Side-chain preferences of a minibinder against Dnd system-associated protein 4

A methionine on one helix of bacterial Dnd system-associated protein 4 anchors the site examined here. The second and fifth helices of a 94-residue minibinder meet over it, and the fifth continues along a largely hydrophobic surface. All structures and binding outcomes are computed, and none is measured.

Target sequence: MVRRRIRRPKKYDELYKELTDQDEYGIFETYKDVFMNAGILGYLHGEREEFNNAEQMNWSVFNLDTDEAVINMVVYGSEGDDQLLNNDDDNFSKKMTVFEEYAANGVNLLYDEVFKDRKSTSINNYQELIMSYQNEKKESTTSVKDIKDLYFY

Starting binder: MSVVERLASGEGSELLESLFKFLDEVFGFDEEDRREFVEELEESDPEEAQAIVEALAGEVSGEETEEDKEINRRFVRLAVAIGFERWLLKTIQR

Predicted starting complex, target first:
Amino acid sequence: MVRRRIRRPKKYDELYKELTDQDEYGIFETYKDVFMNAGILGYLHGEREEFNNAEQMNWSVFNLDTDEAVINMVVYGSEGDDQLLNNDDDNFSKKMTVFEEYAANGVNLLYDEVFKDRKSTSINNYQELIMSYQNEKKESTTSVKDIKDLYFY
Amino acid sequence: MSVVERLASGEGSELLESLFKFLDEVFGFDEEDRREFVEELEESDPEEAQAIVEALAGEVSGEETEEDKEINRRFVRLAVAIGFERWLLKTIQR
């Protein structure tokens, strides 16, 4: 079955280019990698952002064992409707719209984190983001609560 | 069976089984990792862990309230947040 293509906002195309331009401090190999990180970050720290003008990605570039599992959990966490996880064409389009909108907002958050201060420190900035999550496991009694406070105002 | 054993097994809960499948598929999250995750949750926020157990019991019985659904959504959000750490690591490793 041919799936509809996955959308990203045309207005943010430059952010995708910069985040994947590894000759100029971009840290991601593909637009799909940017999209997945942006969607998760938008869900955790941002909000859904509607958009009309889009660039498109083929669903075939996504890993059905990992990428789709992440999308399904984000969509369930956002909507609470497990029927959206069925893979018929209507539910696929609806669930991907939810994740696309989180990614639309989240790519701004991702860009700001990766390139904060200056672009030349992009790898260090991204490692700081990772270390902020790793410190949760080192915090004995409050690590889960700190995540909740950070993500769930 | 304790709160930790009940949550870590995922047995009888479609939501919890789906969640652990998500973590397994993404990061190879074995039974020891599941137990560690659940133990960290209970150690850090025992009231929330108990609320999740009660919400999952509602899901299993088919008597899930709107409050139970909200608790389950919060639990999924927490799991995504914790799993995102490993997602970030996977992104930069290869």

Each step edits the binder and is compared with the baseline, the best design up to that point.

1. The predicted outcome of Glu14Tyr/Ile82Asn is a large gain in binding. Glu14, on helix 2, has no stable partner, whereas the tyrosine lies against target Leu85 and Asn86. On helix 5, Asn82 trades a glancing contact with target Ile147 for packing on Lys137. The ring plausibly adds buried surface, although neither edit is isolated. Both enter the baseline.

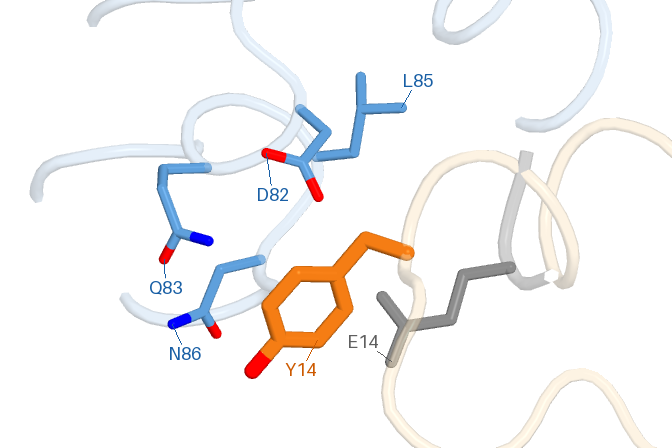
Glu14Tyr near target Asp82, Leu85 and Asn86, with the old binder laid onto the new pose (old side chain gray, new orange, target blue). Only one of the repeated predictions is pictured each time, with dashes for its possible hydrogen bonds; the discussion ignores those that don't recur across predictions.

2. With Tyr14Pro/Asp24Ser/Glu85Ile, the binder is predicted to end up much weaker, and no reliable pose emerges. Proline removes the ring from target Leu85 and Asn86 and may distort helix 2. Isoleucine cannot reproduce Glu85's hydrogen bond to target Gln134 or its salt bridge to Lys137. Asp24 has no lasting contact to lose. The baseline stands.

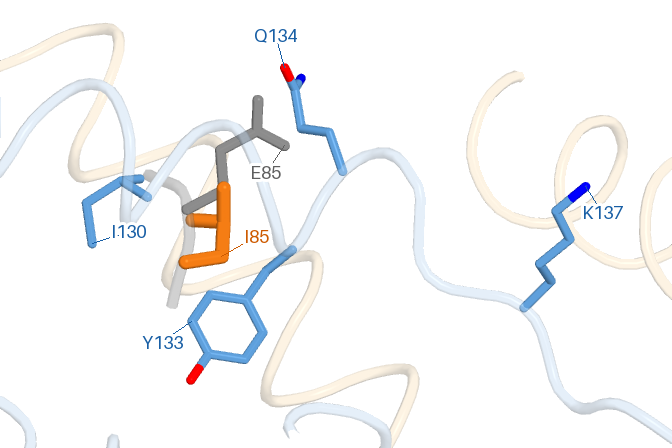
Glu85Ile beside target Ile130, Gln134 and Lys137.

3. Against the baseline, Leu7Phe/Lys69Met/Phe75Asn is computed to be weaker and is set aside. Phe7, on helix 1, reaches target Tyr151, and Asn75 meets Val144, while position 69 remains marginal. The binder shifts, however, and its Lys21 and Trp87 leave target Ala69 and Thr66. New peripheral contacts apparently do not compensate for this displacement.

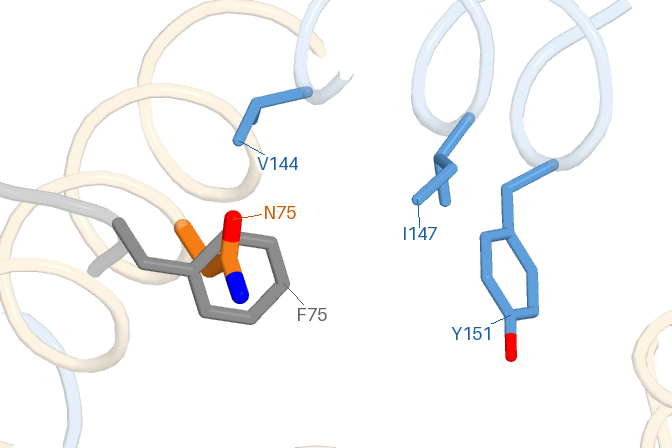
Phe75Asn with target Val144, Ile147 and Tyr151.

4. Predicted binding after Leu19Phe/Ile71Val/Phe84Tyr is far worse than that of the baseline, which is retained. Position 19 still touches target Met73, and position 71 stays off the interface. Phe84, on helix 5, lies among target Asn37, Ile40, Leu41, Leu44 and Tyr133; the tyrosine loses Asn37 and Tyr133 as the pose moves. Its hydroxyl may suit this mostly nonpolar pocket poorly, or Phe19 may crowd the methionine.

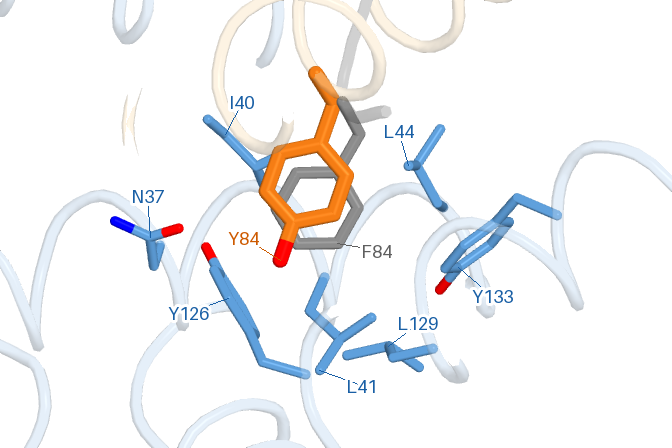
Phe84Tyr among target Asn37, Ile40, Leu41, Leu44 and Tyr133.

5. The Leu15Tyr/Leu78Glu/Leu88Phe variant shows improved binding in the prediction and becomes the baseline. In an altered pose, Tyr15 keeps the leucine's contact with target Tyr76, adds Met73 and forms a backbone hydrogen bond to Asp82. Phe88 retains target Tyr126 and Ile130, exchanging Leu129 and Tyr133 for Phe28, while position 78 gains Leu150. The rings may span their hydrophobic patches better than leucine does.

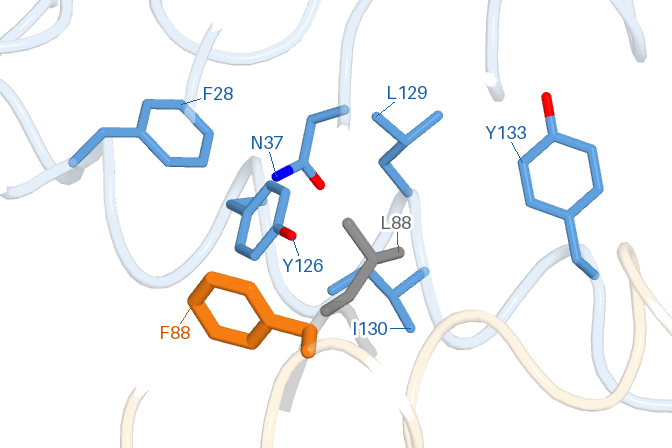
Leu88Phe with target Phe28, Tyr126 and Ile130.

6. The computed outcome of Tyr14Phe/Ala81Ile/Glu85Arg is a severe loss of binding, without a dependable pose, so the edits are dropped. Baseline Tyr14 hydrogen-bonds to target Asn86, which a phenylalanine side chain cannot do. Ile81 adds bulk where alanine meets target Leu44 and Tyr133, and Arg85 reverses the charge beside Gln134, near Lys137. Any of these could be responsible.

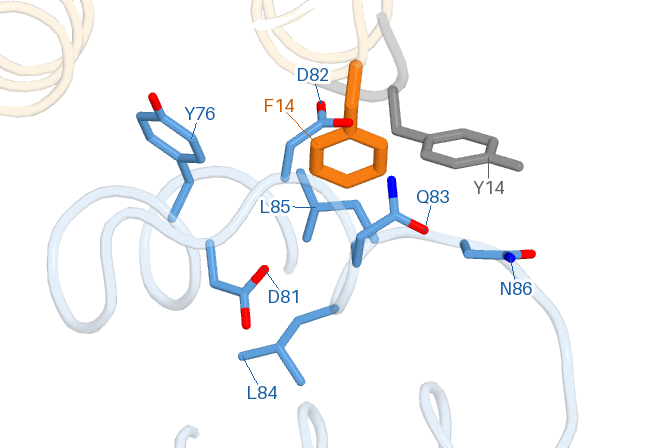
Tyr14Phe near target Asp82, Leu85 and Asn86, with the variant laid onto the earlier design's pose.

7. Given Tyr15Leu/Asn82Thr/Phe88Leu, the binder is expected to end up weaker, leaving the baseline in place. The restored leucines lose target Met73 at position 15 and Phe28 at position 88. Thr82 gives up target Leu150 for Phe152 and a hydrogen bond to Lys148, and the pose shifts. This supports the value of at least one ring, though the threonine confounds the comparison.

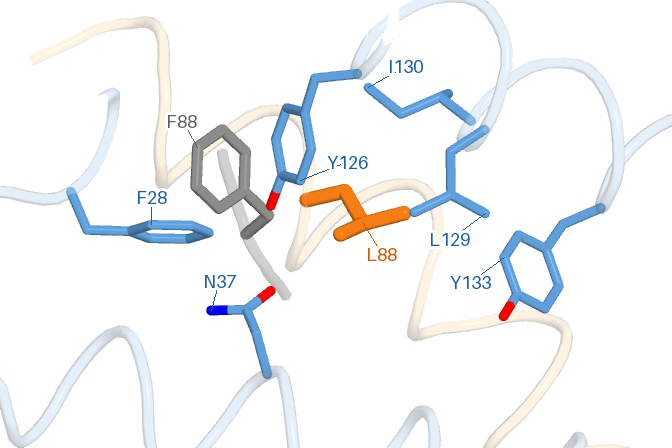
Phe88Leu with target Phe28, Tyr126, Ile130 and Tyr133.

8. Relative to the baseline, Ser44Thr/Phe84Tyr is predicted to be weaker and is not kept. Thr44, in a loop, loses the serine's hydrogen bond to target Lys148. Tyr84 gains target Ile130 and a hydrogen bond to Asn37 but leaves Leu41. Tyrosine here now accompanies two losses, suggesting that the pocket prefers a plain ring even when a polar partner is available.

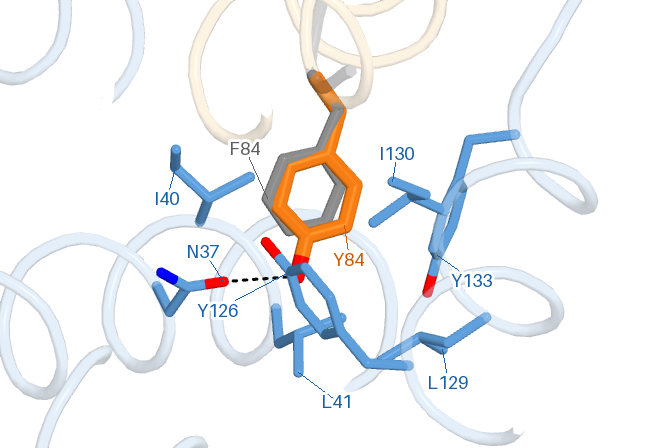
Phe84Tyr with target Asn37, Ile40, Leu41 and Tyr133.

9. Modelled binding after Leu23Ser/Ala79Lys/Asn82Thr is much worse than that of the baseline, which continues unchanged. Leu23 and Ala79 only graze target Ile147 and Leu150. Ser23 is equally marginal, Lys79 has no stable partner, and Thr82 loses Leu150 in a displaced pose. These small contact changes hardly explain the loss; polar residues at 23 and 79 may instead disturb the binder's own packing.

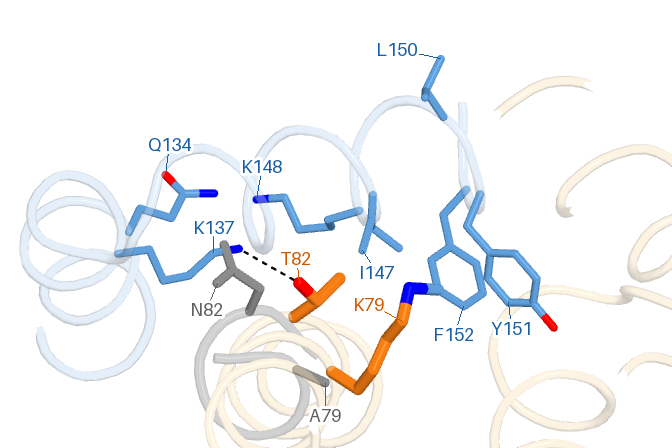
Asn82Thr and Ala79Lys near target Ile147, Lys148, Leu150 and Phe152.

10. The Leu56Gln/Glu85Ser variant shows essentially unchanged predicted binding and is not adopted. Position 56, on helix 4, loses only a faint contact with target Tyr151. Ser85 preserves both the packing on target Ile130 and the hydrogen bond to Gln134. The negative charge thus seems dispensable, and a small polar side chain serves where isoleucine and arginine may not.

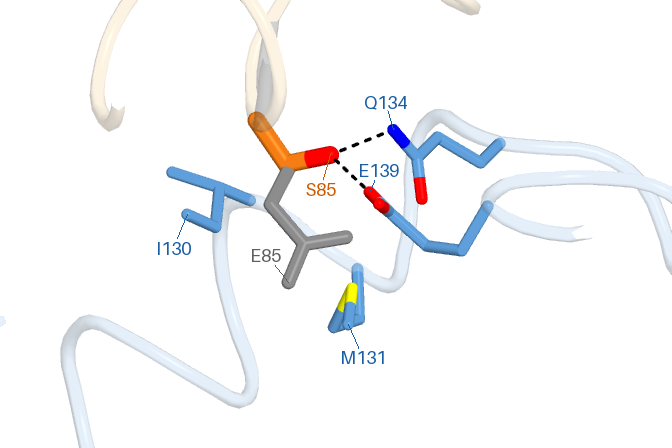
Glu85Ser beside target Ile130 and Gln134.

11. The expected outcome of Tyr15Trp/Phe27His is a loss of binding, and the baseline holds. Trp15 keeps target Tyr76 and packs against Asp82 but, like leucine, misses Met73. His27, on helix 2, loses the phenylalanine's contacts with target Thr142 and Ile147. The indole may fit less well, or the more polar histidine may give up useful hydrophobic contact.

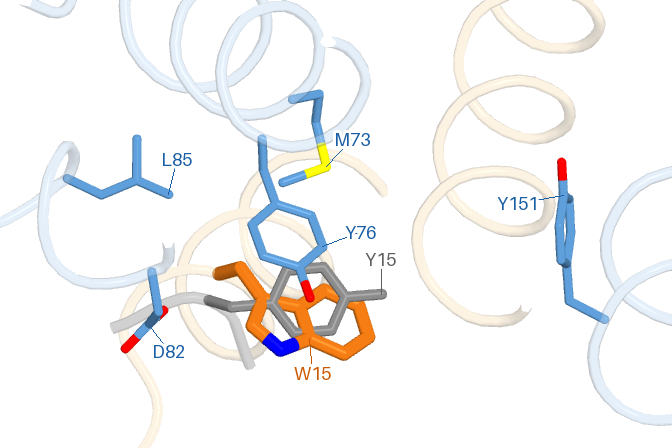
Tyr15Trp with target Met73, Tyr76 and Asp82.

12. With Glu36Ile/Glu48Tyr/Val76Ala, the binder is computed to bind much like the baseline, which is kept. Positions 36 and 48, on helices 3 and 4, release target Val144 and Phe152. Ala76 only brushes target Met73 and Gly77, against which valine packs. As the pose adjusts, binder Val80 gains target Leu44 and Met73, perhaps compensating for the smaller side chain.

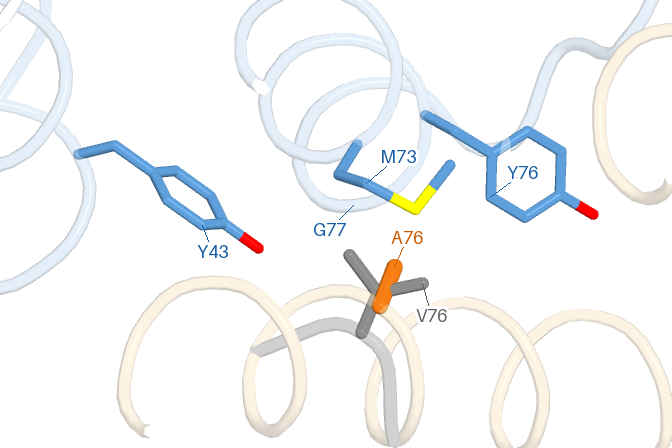
Val76Ala with target Met73, Tyr76 and Gly77.

13. Compared with the baseline, Trp87Phe is equivalent in the prediction and is not carried forward. Near the end of helix 5, the smaller ring retains target Met36, Ile40 and Val70, exchanging Asn37 for Thr66. Binder Glu25 also gains a hydrogen bond to that threonine. This single edit suggests that the full indole is unnecessary.

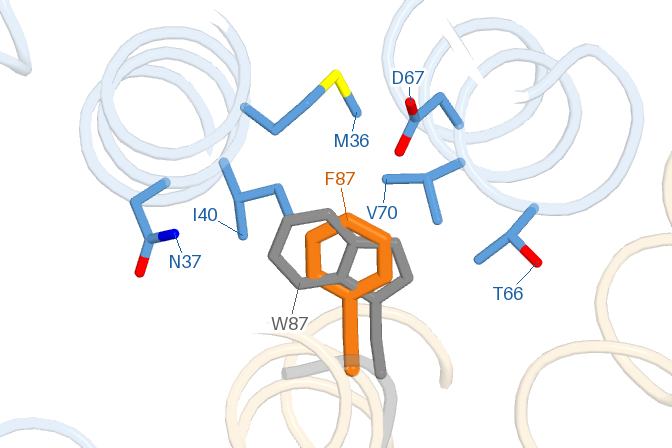
Trp87Phe among target Met36, Ile40, Thr66 and Val70.

14. Predicted binding after Phe22Leu/Leu23Ala/Phe27Gln falls far below that of the baseline, with no credible pose, and the variant is discarded. Phe22 covers target Ala69, Val70 and Met73, Phe27 lies on Thr142 and Ile147, and Leu23 skims Ile147. Shrinking these side chains together, and making one polar, probably strips helix 2 of much of its hydrophobic face.

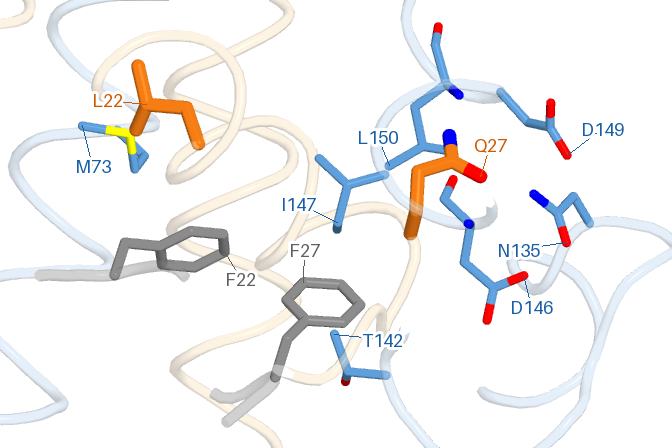
Phe22Leu and Phe27Gln near target Met73, Thr142 and Ile147, with the variant laid onto the earlier design's pose.

15. The Trp87Ile variant shows improved computed binding and replaces the baseline. Isoleucine keeps target Ile40 and Val70 while releasing Met36 and Asn37, and binder Phe84 regains target Leu44. Glu25 again bonds to target Thr66, but it also does so with Phe87, which brings no predicted gain. A compact aliphatic side chain may let helix 5 settle better than either ring allows.

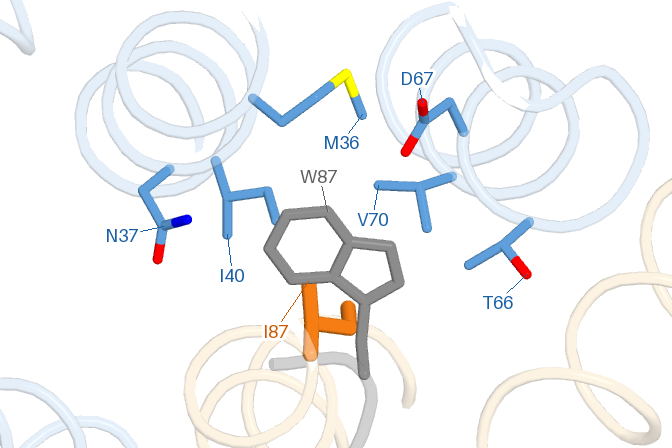
Trp87Ile with target Met36, Asn37, Ile40 and Val70.

16. The predicted outcome of Leu19Met/Pro46Ser/Ala81Ile is a gain in binding, and all three edits are kept. Met19 maintains contact with target Met73, while loop position 46 stays off the interface. Ile81 adds target Gln134 to Leu44 and Tyr133, possibly filling space left by alanine, and binder Phe84 reaches target Tyr126. No edit is isolated, but Ile81 alone now seems an unlikely cause of the loss in step 6.

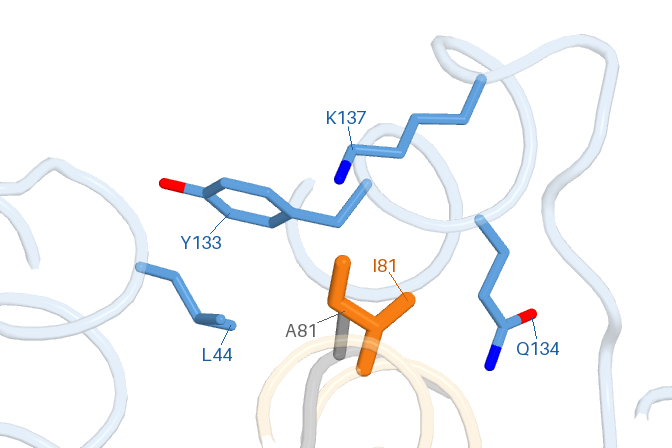
Ala81Ile with target Leu44, Tyr133 and Gln134.

The design from step 16 is the best overall and is predicted to bind far better than the start, with a confidently modelled interface. It carries Glu14Tyr/Leu15Tyr/Leu19Met/Pro46Ser/Leu78Glu/Ala81Ile/Ile82Asn/Trp87Ile/Leu88Phe.

Final binder: MSVVERLASGEGSYYLESMFKFLDEVFGFDEEDRREFVEELEESDSEEAQAIVEALAGEVSGEETEEDKEINRRFVREAVINGFERIFLKTIQR

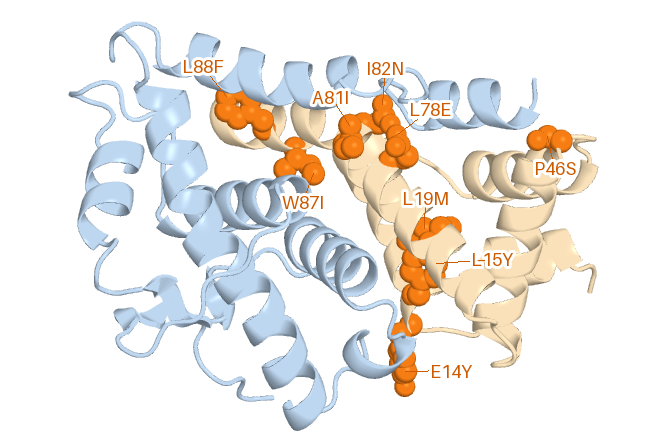
The final complex, with the target pale blue, the binder pale orange and side chains that differ from the start as orange spheres.

For this target, the predictions favor an interface carried by two helices. On helix 2, they favor tyrosines at 14 and 15 against target Tyr76, Asp82, Leu85 and Asn86, with flexible Met19 and aromatic Phe22 over target Met73. On helix 5, they favor Ile81 against target Leu44 and Tyr133, Phe84 in the pocket lined by Ile40 and Leu41, compact Ile87 on Ile40, and Phe88 against Phe28, Tyr126 and Ile130. Position 85 accepts glutamate or serine. At the rim, binder Lys21, Glu78 and Arg94 form modelled salt bridges with target Asp65, Lys137 and Asp33, respectively.

The predictions weigh against proline or phenylalanine at 14, tyrosine at 84, threonine at 82, isoleucine or arginine at 85, and smaller or more polar residues at 22, 23 and 27. Apart from the preference at 87, these conclusions rest on combined edits or modelled contacts and remain provisional.